User: The target is a DUF1934 domain-containing protein: MQLEFKSIVLSNGNEFITQYTSSYTEDTEDEYIVLKFQDNKNKLQTIKISQNKVFIQDDLQLFELQYKKYCLIHYLVQNNHINFYTYLKQLLIDRNEIKIQYDLVDNLTNKTILASVEVNIKTN

The starting binder is a nanobody, numbered sequentially rather than by an antibody scheme: QVQLVESGGGLVQAGGSLRLSCAASGFTISTGTAYWYRQAPGKEREWVAAIDGGSGSTRYADSVKGRFTISRDNAKNTVYLQMNSLKPEDTAVYYCNVQFDFSEFAPIVYWGQGTQVTVSA

Backbone model:
């Protein structure tokens, strides 16, 4: 089974695109669709997707998105703690396509957008 | 909390040199890839140079190869752009940028506010 991954990242007027294909496994846990695949750097990604929540686990971090809610993320980078918030703007689940649109926000005081991200996952 | 501050811009005659600095606070600059971008009036922002986190490998846009050198001083948590043999075409606001590419779902990008470089004929 093959999936197509594409992300578009917008930050301060610049666009960054990541795109690849990978073998994947799909499972169901309660209300979640669970996808497991390797990214283009051979790191395992586990994504759990419900109608209003997305959880992404890699070897470093659990990453949480909740529809129209700010979620605090503690991101660990080589002895650096980077804190930011996610804000899930749209989550579309179709038979063979998942679209996830969210912001990465610096803090809740001024809500400066660090990046706006659109992820599209297509399954065969 | 995280901040990038550029400095070292100014007015210089063609053929002259300037050294730009990008000082980071709130994180260790070598954990990400640092970039210099520039934007001339009425033009799109363009990439100039990059230095990889950890390894320190450097890359340059063709328009600046041999004239510009990017470097990093980890002790000062600062990235530099040494600009030699400056041309009027190098006139722009120069921006420092640091990107962390550890997760495709959390692409953290920080930008400085920019420093003006003006090269007179």
């Amino acid at each position: 089974m093959q999936l197509e991954f594409k992300s578009i990242v917008l930050s301060n007027g610049n666009e960054f695109i990541t795109q690849y294909t990978s073998s994947y496994t799909e499972d169901t846990e309660d209300e979640y669709i669970v996808l497991k695949f390797q990214d283009n750097k051979n790191k395992l990604q586990t994504i759990k997707i419900s109608q209003n929540k997305v959880f992404i686990q890699d070897d470093l971090q659990l990453f949480e998105l909740q529809y129209k809610k700010y979620c605090l993320i503690h991101y660990l980078v080589q002895n650096n703690h980077i804190n930011f918030y996610t804000y899930l703007k749209q989550l579309l689940i179709d038979r063979n396509e998942i679209k996830i649109q969210y912001d990465l926000v610096d803090n809740l005081t001024n809500k400066t957008i660090l990046a706006s991200v659109e992820v599209n996952i297509k399954t065969n | 909390q995280v901040q990038l501050v550029e400095s070292g811009g100014g007015l210089v005659q063609a053929g002259g040199s300037l050294r730009l600095s990008c000082a980071a606070s709130g994180f260790t600059i070598s954990t990400g890839t640092a970039y210099w971008y520039r934007q001339a009036p009425g033009k799109e922002r363009e990439w100039v140079a990059a230095i990889d986190g950890g390894s320190g490998s450097t890359r340059y846009a063709d328009s600046v190869k041999g004239r510009f050198t990017i470097s990093r001083d980890n002790a000062k948590n600062t990235v530099y752009l040494q600009m030699n043999s400056l041309k009027p075409e190098d006139t722009a606001v120069y921006y420092c940028n640091v990107q962390f590419d550890f997760s495709e779902f959390a692409p953290i990008v920080y930008w400085g506010q920019g420093t003006q470089v003006t090269v007179s004929a």

Where does it sit?

Advisor: Mostly against the target's strands. CDR3 meets a hydrophobic surface that includes target F5, I56, F63 and F84, CDR1 lies by target N80, and the framework reaches target S11, N12 and N14. All structures and binding effects here are computed, not measured.

User: Binder P107 rests on target V9. In which direction does P107R push predicted binding?

Advisor: Sharply upward, and this mutant becomes the incumbent, the design that further changes build on. Arginine keeps target V9, adds F16 and hydrogen-bonds to T18. Its long stem and polar tip probably suit this mixed surface.

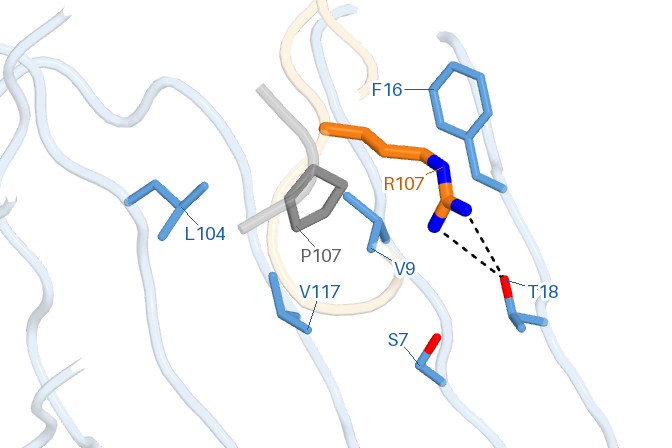
P107R with the old side chain gray, the new one orange, and target residues including V9, F16 and T18 blue. In every panel, a dashed line is a polar contact in that particular model; the text goes by what most predictions agree on, which may be fewer bonds.

User: In CDR1, S30 grazes target Q78. Is S30R a predicted upgrade over the incumbent?

Advisor: No, it's a sideways move and is not kept. Arginine hydrogen-bonds to the backbone of target Q78 while binder G54 loses its bond to that residue, perhaps an even trade.

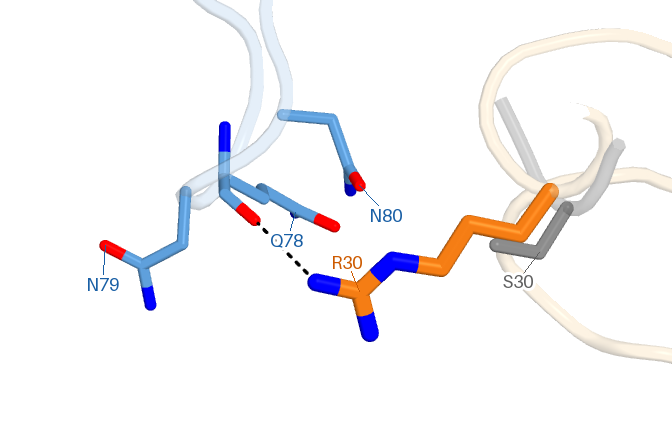
S30R beside target Q78, N79 and N80.

User: E104 in CDR3 touches target F5, T18 and the like-charged D39, and hydrogen-bonds to Y20 and, through its backbone, S7. How would you classify E104P for affinity?

Advisor: As affinity-reducing in the predictions. Proline retains target F5, T18 and S7 but loses the Y20 bond. That loss, or a stiffer loop, may outweigh any relief from charge repulsion.

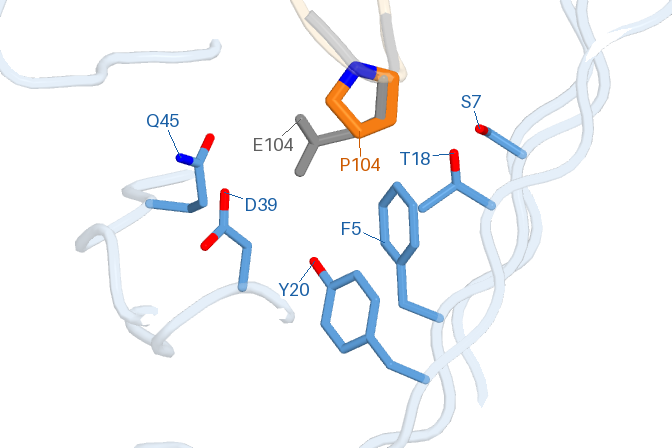
E104P among target F5, T18, Y20 and D39.

User: V109 in CDR3 lies against target S11, N14 and F16, with backbone bonds to S11 and N12. Does V109H improve recognition?

Advisor: No, predicted recognition worsens. Histidine still touches target S11 and F16, but N14 and both bonds are lost. The larger ring probably pushes the backbone away.

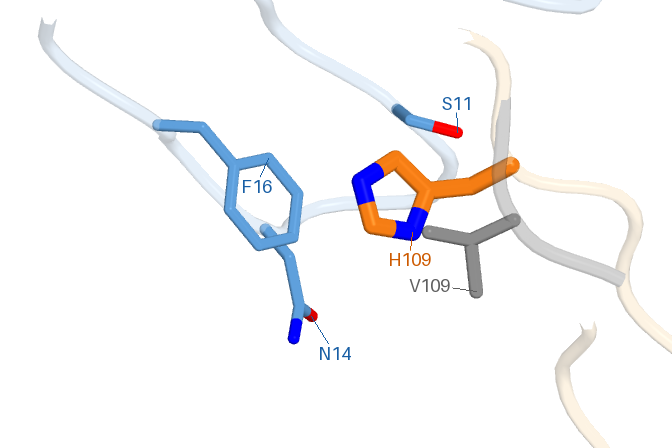
V109H beside target S11, N14 and F16.

User: T31 in CDR1 contacts target V77, N80 and I82; G54 in CDR2 bonds to target Q78; A106 in CDR3 touches target F63 and Y75. Which way does T31W/G54L/A106W push binding?

Advisor: Downward, by prediction. W31 keeps the same partners, L54 has no stable contact, and W106 meets target F63, F84, T86 and L104. Binder F102 and I108 both lose target F84, suggesting crowding, though no single change can be blamed.

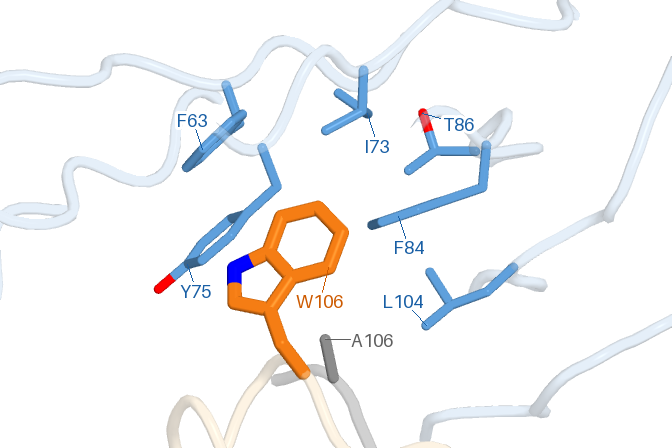
A106W among target F63, Y75, F84 and L104.

User: Back to binder V109, against target S11, N14 and F16. Is V109A an upgrade?

Advisor: Yes, it's a predicted upgrade, and it joins P107R in the incumbent. Alanine keeps both backbone bonds and still touches target N14 and F16. New hydrogen bonds link binder T28, S30 and N97 to target N80, Q78 and N14, respectively. A smaller side chain may let the binder settle closer.

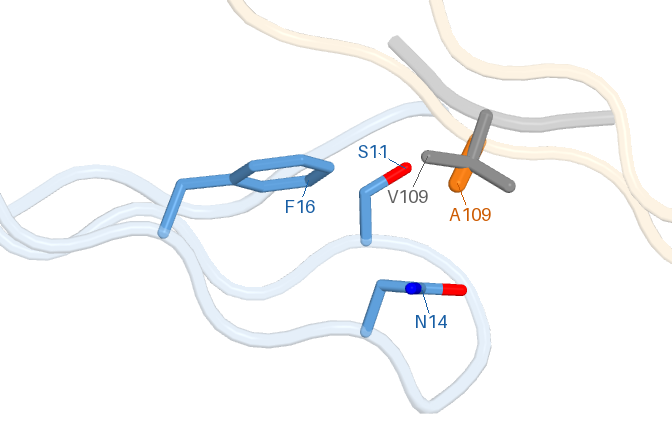
V109A beside target S11, N14 and F16.

User: Binder G54 now skims target Q78, E104 bonds to target S7 and Y20, and F105 nestles among target F5, I56, F63 and V119. Classify G54Y/E104G/F105S.

Advisor: Strongly affinity-reducing, as modelled. The binder shifts position, Y54 and G104 make only glancing contact, and S105 touches just target F5 and T18. Stripping two adjacent CDR3 side chains plausibly removes an anchor, but the changes are not separated.

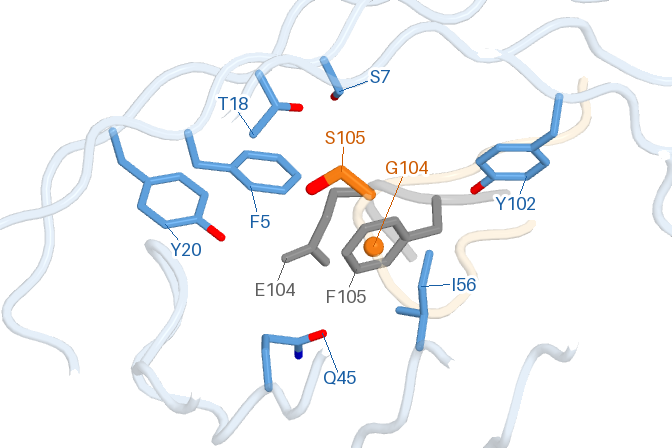
F105S and E104G near target F5, T18, Y20 and I56.

User: In CDR3, N97 bonds to target N14, E104 to target Y20, and R107 to target T18. Does N97S/E104Y/R107K improve recognition?

Advisor: No, computed recognition worsens greatly. S97 loses contact, and K107 keeps target V9 and F16 without bonding to T18. Y104 trades the bond to target Y20 for one to N40. Its added packing apparently cannot offset the combined losses.

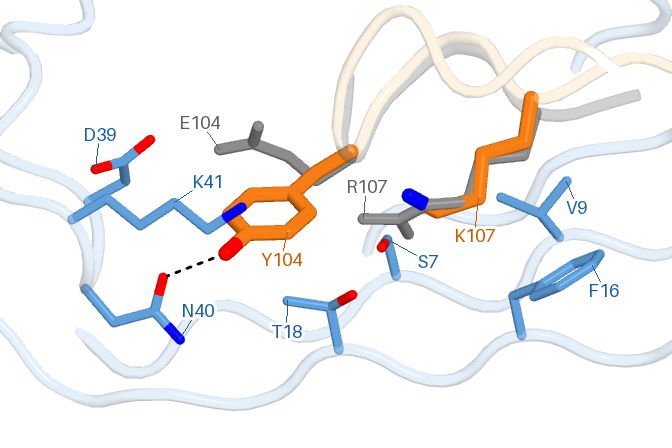
E104Y and R107K near target F16, T18, D39 and N40.

User: Binder T28 bonds to target N80, A106 touches target F63, and I108 meets target F84, L104 and L114. In which direction does T28I/A106I/I108W push binding?

Advisor: Upward in the predictions, so all three enter the incumbent. I28 rests on target N80, I106 spans target F63, Y75, F84 and L104, and W108 covers target I82, F84 and L114. Fuller coverage of this hydrophobic patch is a likely reason, with credit going to the set.

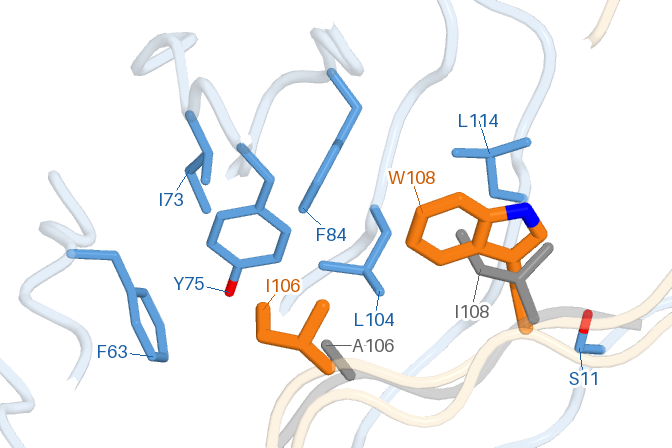
I108W and A106I against target F63, Y75, F84 and L114.

User: F102 in CDR3 leans on target Y75 and V77. Is F102T an upgrade?

Advisor: No, it's a predicted downgrade. Threonine keeps target Y75 but loses V77, probably being too short to bridge them.

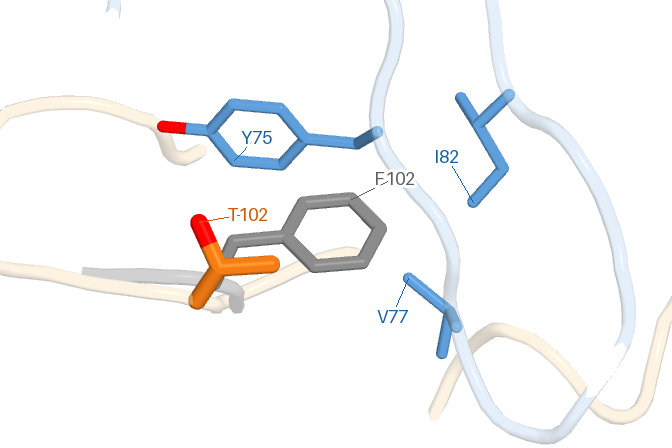
F102T beside target Y75, V77 and I82.

User: Binder T31 sits against target V77, N80 and I82. Classify T31S.

Advisor: It is expected to reduce affinity. Serine hydrogen-bonds to target N80 and touches I82 but loses V77, suggesting that threonine's methyl group fills useful space.

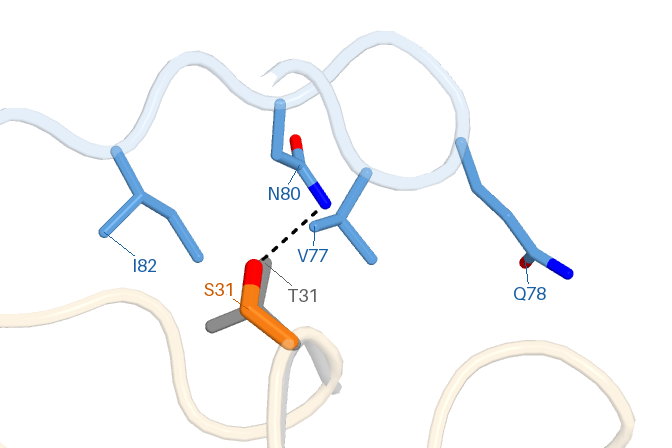
T31S among target V77, N80 and I82.

User: Binder F105 contacts target F5, I47, I56, F63 and V119, while I106 and W108 cover the patch around target F84. Does F105Y/I106A/W108I improve recognition?

Advisor: No, modelled recognition worsens. Y105 loses target I47, A106 loses target F63 and L104, and I108 swaps target I82 for L104. Thinner hydrophobic packing may be responsible, though this mutant alone cannot show where.

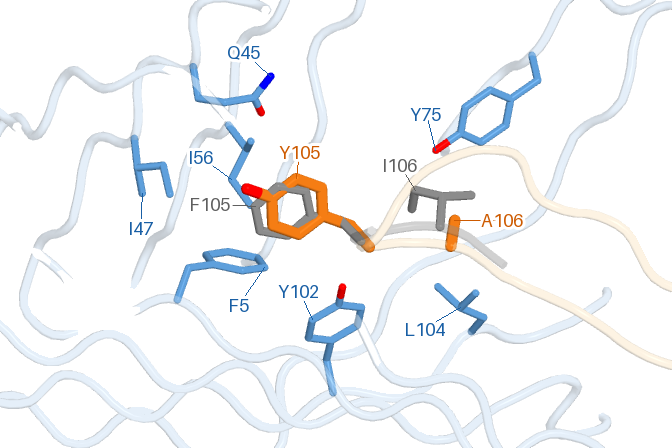
F105Y and I106A near target F5, I47, Y75 and L104.

User: In CDR3, F100 and S103 only brush target I82 and D58, respectively, and F105 occupies its hydrophobic pocket. Which way does F100N/S103N/F105H push binding?

Advisor: Downward, as computed. Both asparagines stay peripheral. H105 bonds to target Q45 but loses I47 and V119, and binder E104 loses its bond to target Y20. A smaller, polar ring may suit the pocket poorly, although the other changes could contribute.

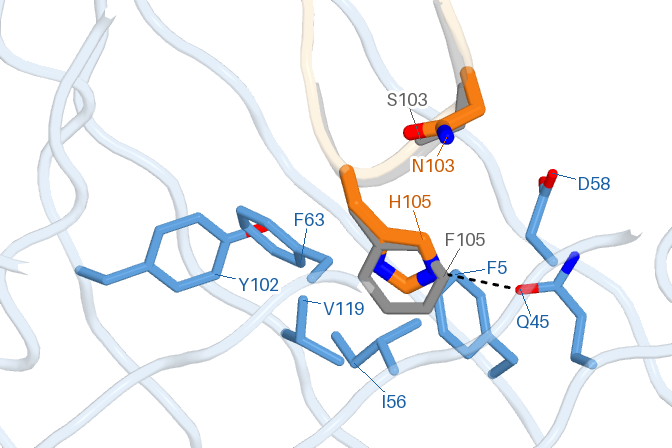
F105H and S103N near target Q45, D58, F63 and V119.

User: Binder I28 rests on target N80. Is I28N an upgrade?

Advisor: No, a downgrade is predicted. Asparagine makes no lasting contact, so it seems to give up packing without gaining a hydrogen bond.

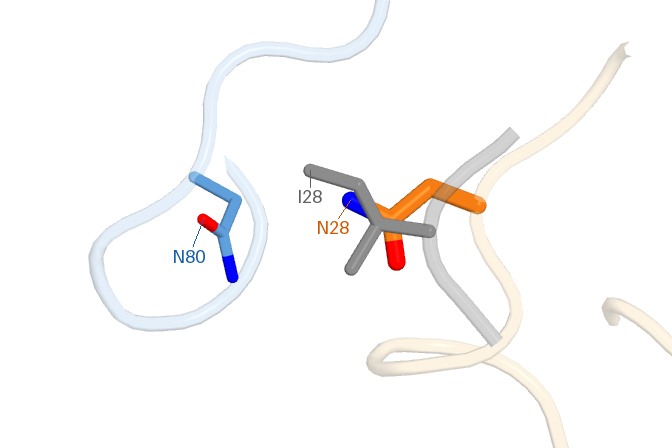
I28N beside target N80.

User: Binder F105 reaches target I47 and its hydrophobic neighbours. Classify F105Y alone.

Advisor: Neutral for predicted affinity, so the incumbent stays. Tyrosine keeps the pocket contacts and bonds to target Q45, perhaps offset by binder E104 losing target Y20 and nearing the like-charged D58. This points to I106A/W108I as the likelier cost in F105Y/I106A/W108I.

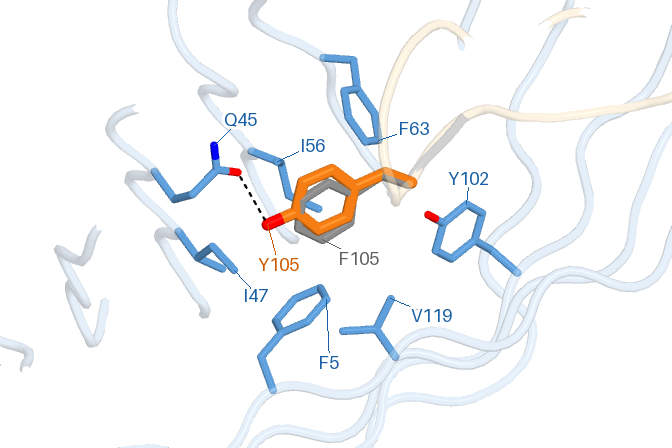
F105Y among target F5, Q45, I47 and F63.

User: Returning to binder T31, against target V77, N80 and I82, does T31M improve recognition?

Advisor: No, predicted recognition worsens. Methionine keeps the same partners, so its own contacts don't explain the result. Binder I28 loses target N80, which may mean the longer side chain displaces CDR1.

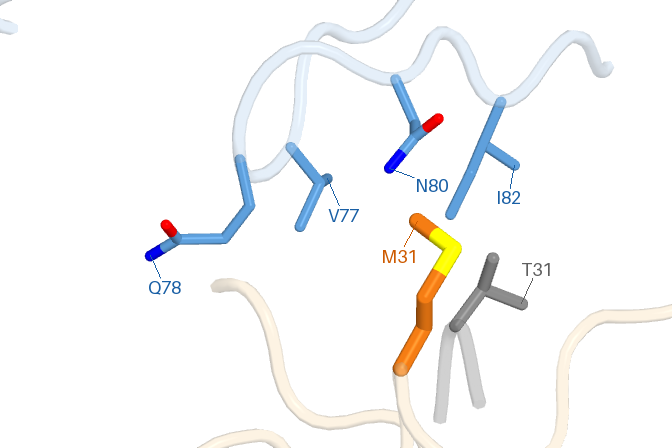
T31M among target V77, N80 and I82.

User: In CDR3, S103 skims target D58, R107 engages target V9, F16 and T18, and Y110 touches target L114. In which direction does S103H/R107Y/Y110F push binding?

Advisor: Steeply downward, by prediction. H103 gains target F63 and F110 keeps target L114. Y107 retains its packing but loses the bond to target T18, and binder N97 and Q99 lose target N14 and F16. Losing arginine is a plausible cause, but it is not isolated here.

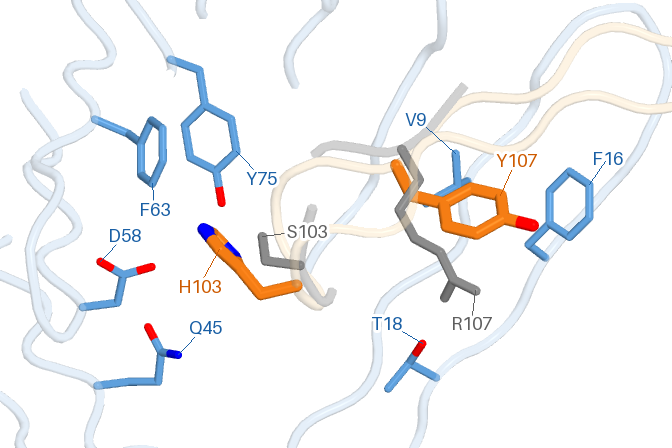
R107Y and S103H near target F16, T18, D58 and F63.

User: Which design comes out best?

Advisor: The incumbent carrying T28I/A106I/P107R/I108W/V109A, predicted to bind far better than the start: QVQLVESGGGLVQAGGSLRLSCAASGFIISTGTAYWYRQAPGKEREWVAAIDGGSGSTRYADSVKGRFTISRDNAKNTVYLQMNSLKPEDTAVYYCNVQFDFSEFIRWAYWGQGTQVTVSA

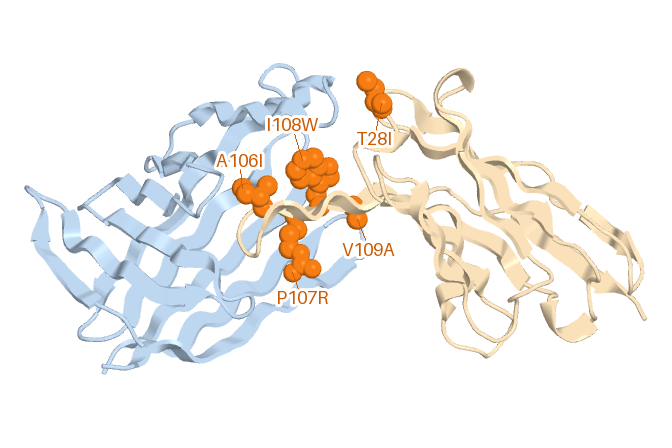
The final complex, with the target pale blue, the binder pale orange and side chains that differ from the start as orange spheres.

User: What does this target want from a binder?

Advisor: The predictions favor a CDR3 that combines hydrophobic coverage with specific hydrogen bonds. Arginine at 107 gives the clearest gain, lying along target V9 and F16 and bonding to T18. Position 105 suits phenylalanine or tyrosine, and 102 prefers phenylalanine to threonine. I106 and W108, favored as a set with I28, cover the patch around target F84. Position 109 does best small, with its backbone bonded to target S11 and N12, and glutamate remains the best option tried at 104 despite nearby target D39. In CDR1, the predictions favor isoleucine over asparagine at 28, and threonine over serine or methionine at 31.

They argue against bulk at 109, proline at 104, and combinations that remove R107 or put a smaller polar residue at 105. An extra hydrogen bond offers no predicted gain in these mutants when, as with T31S, it comes at the cost of hydrophobic packing at 31 or 105.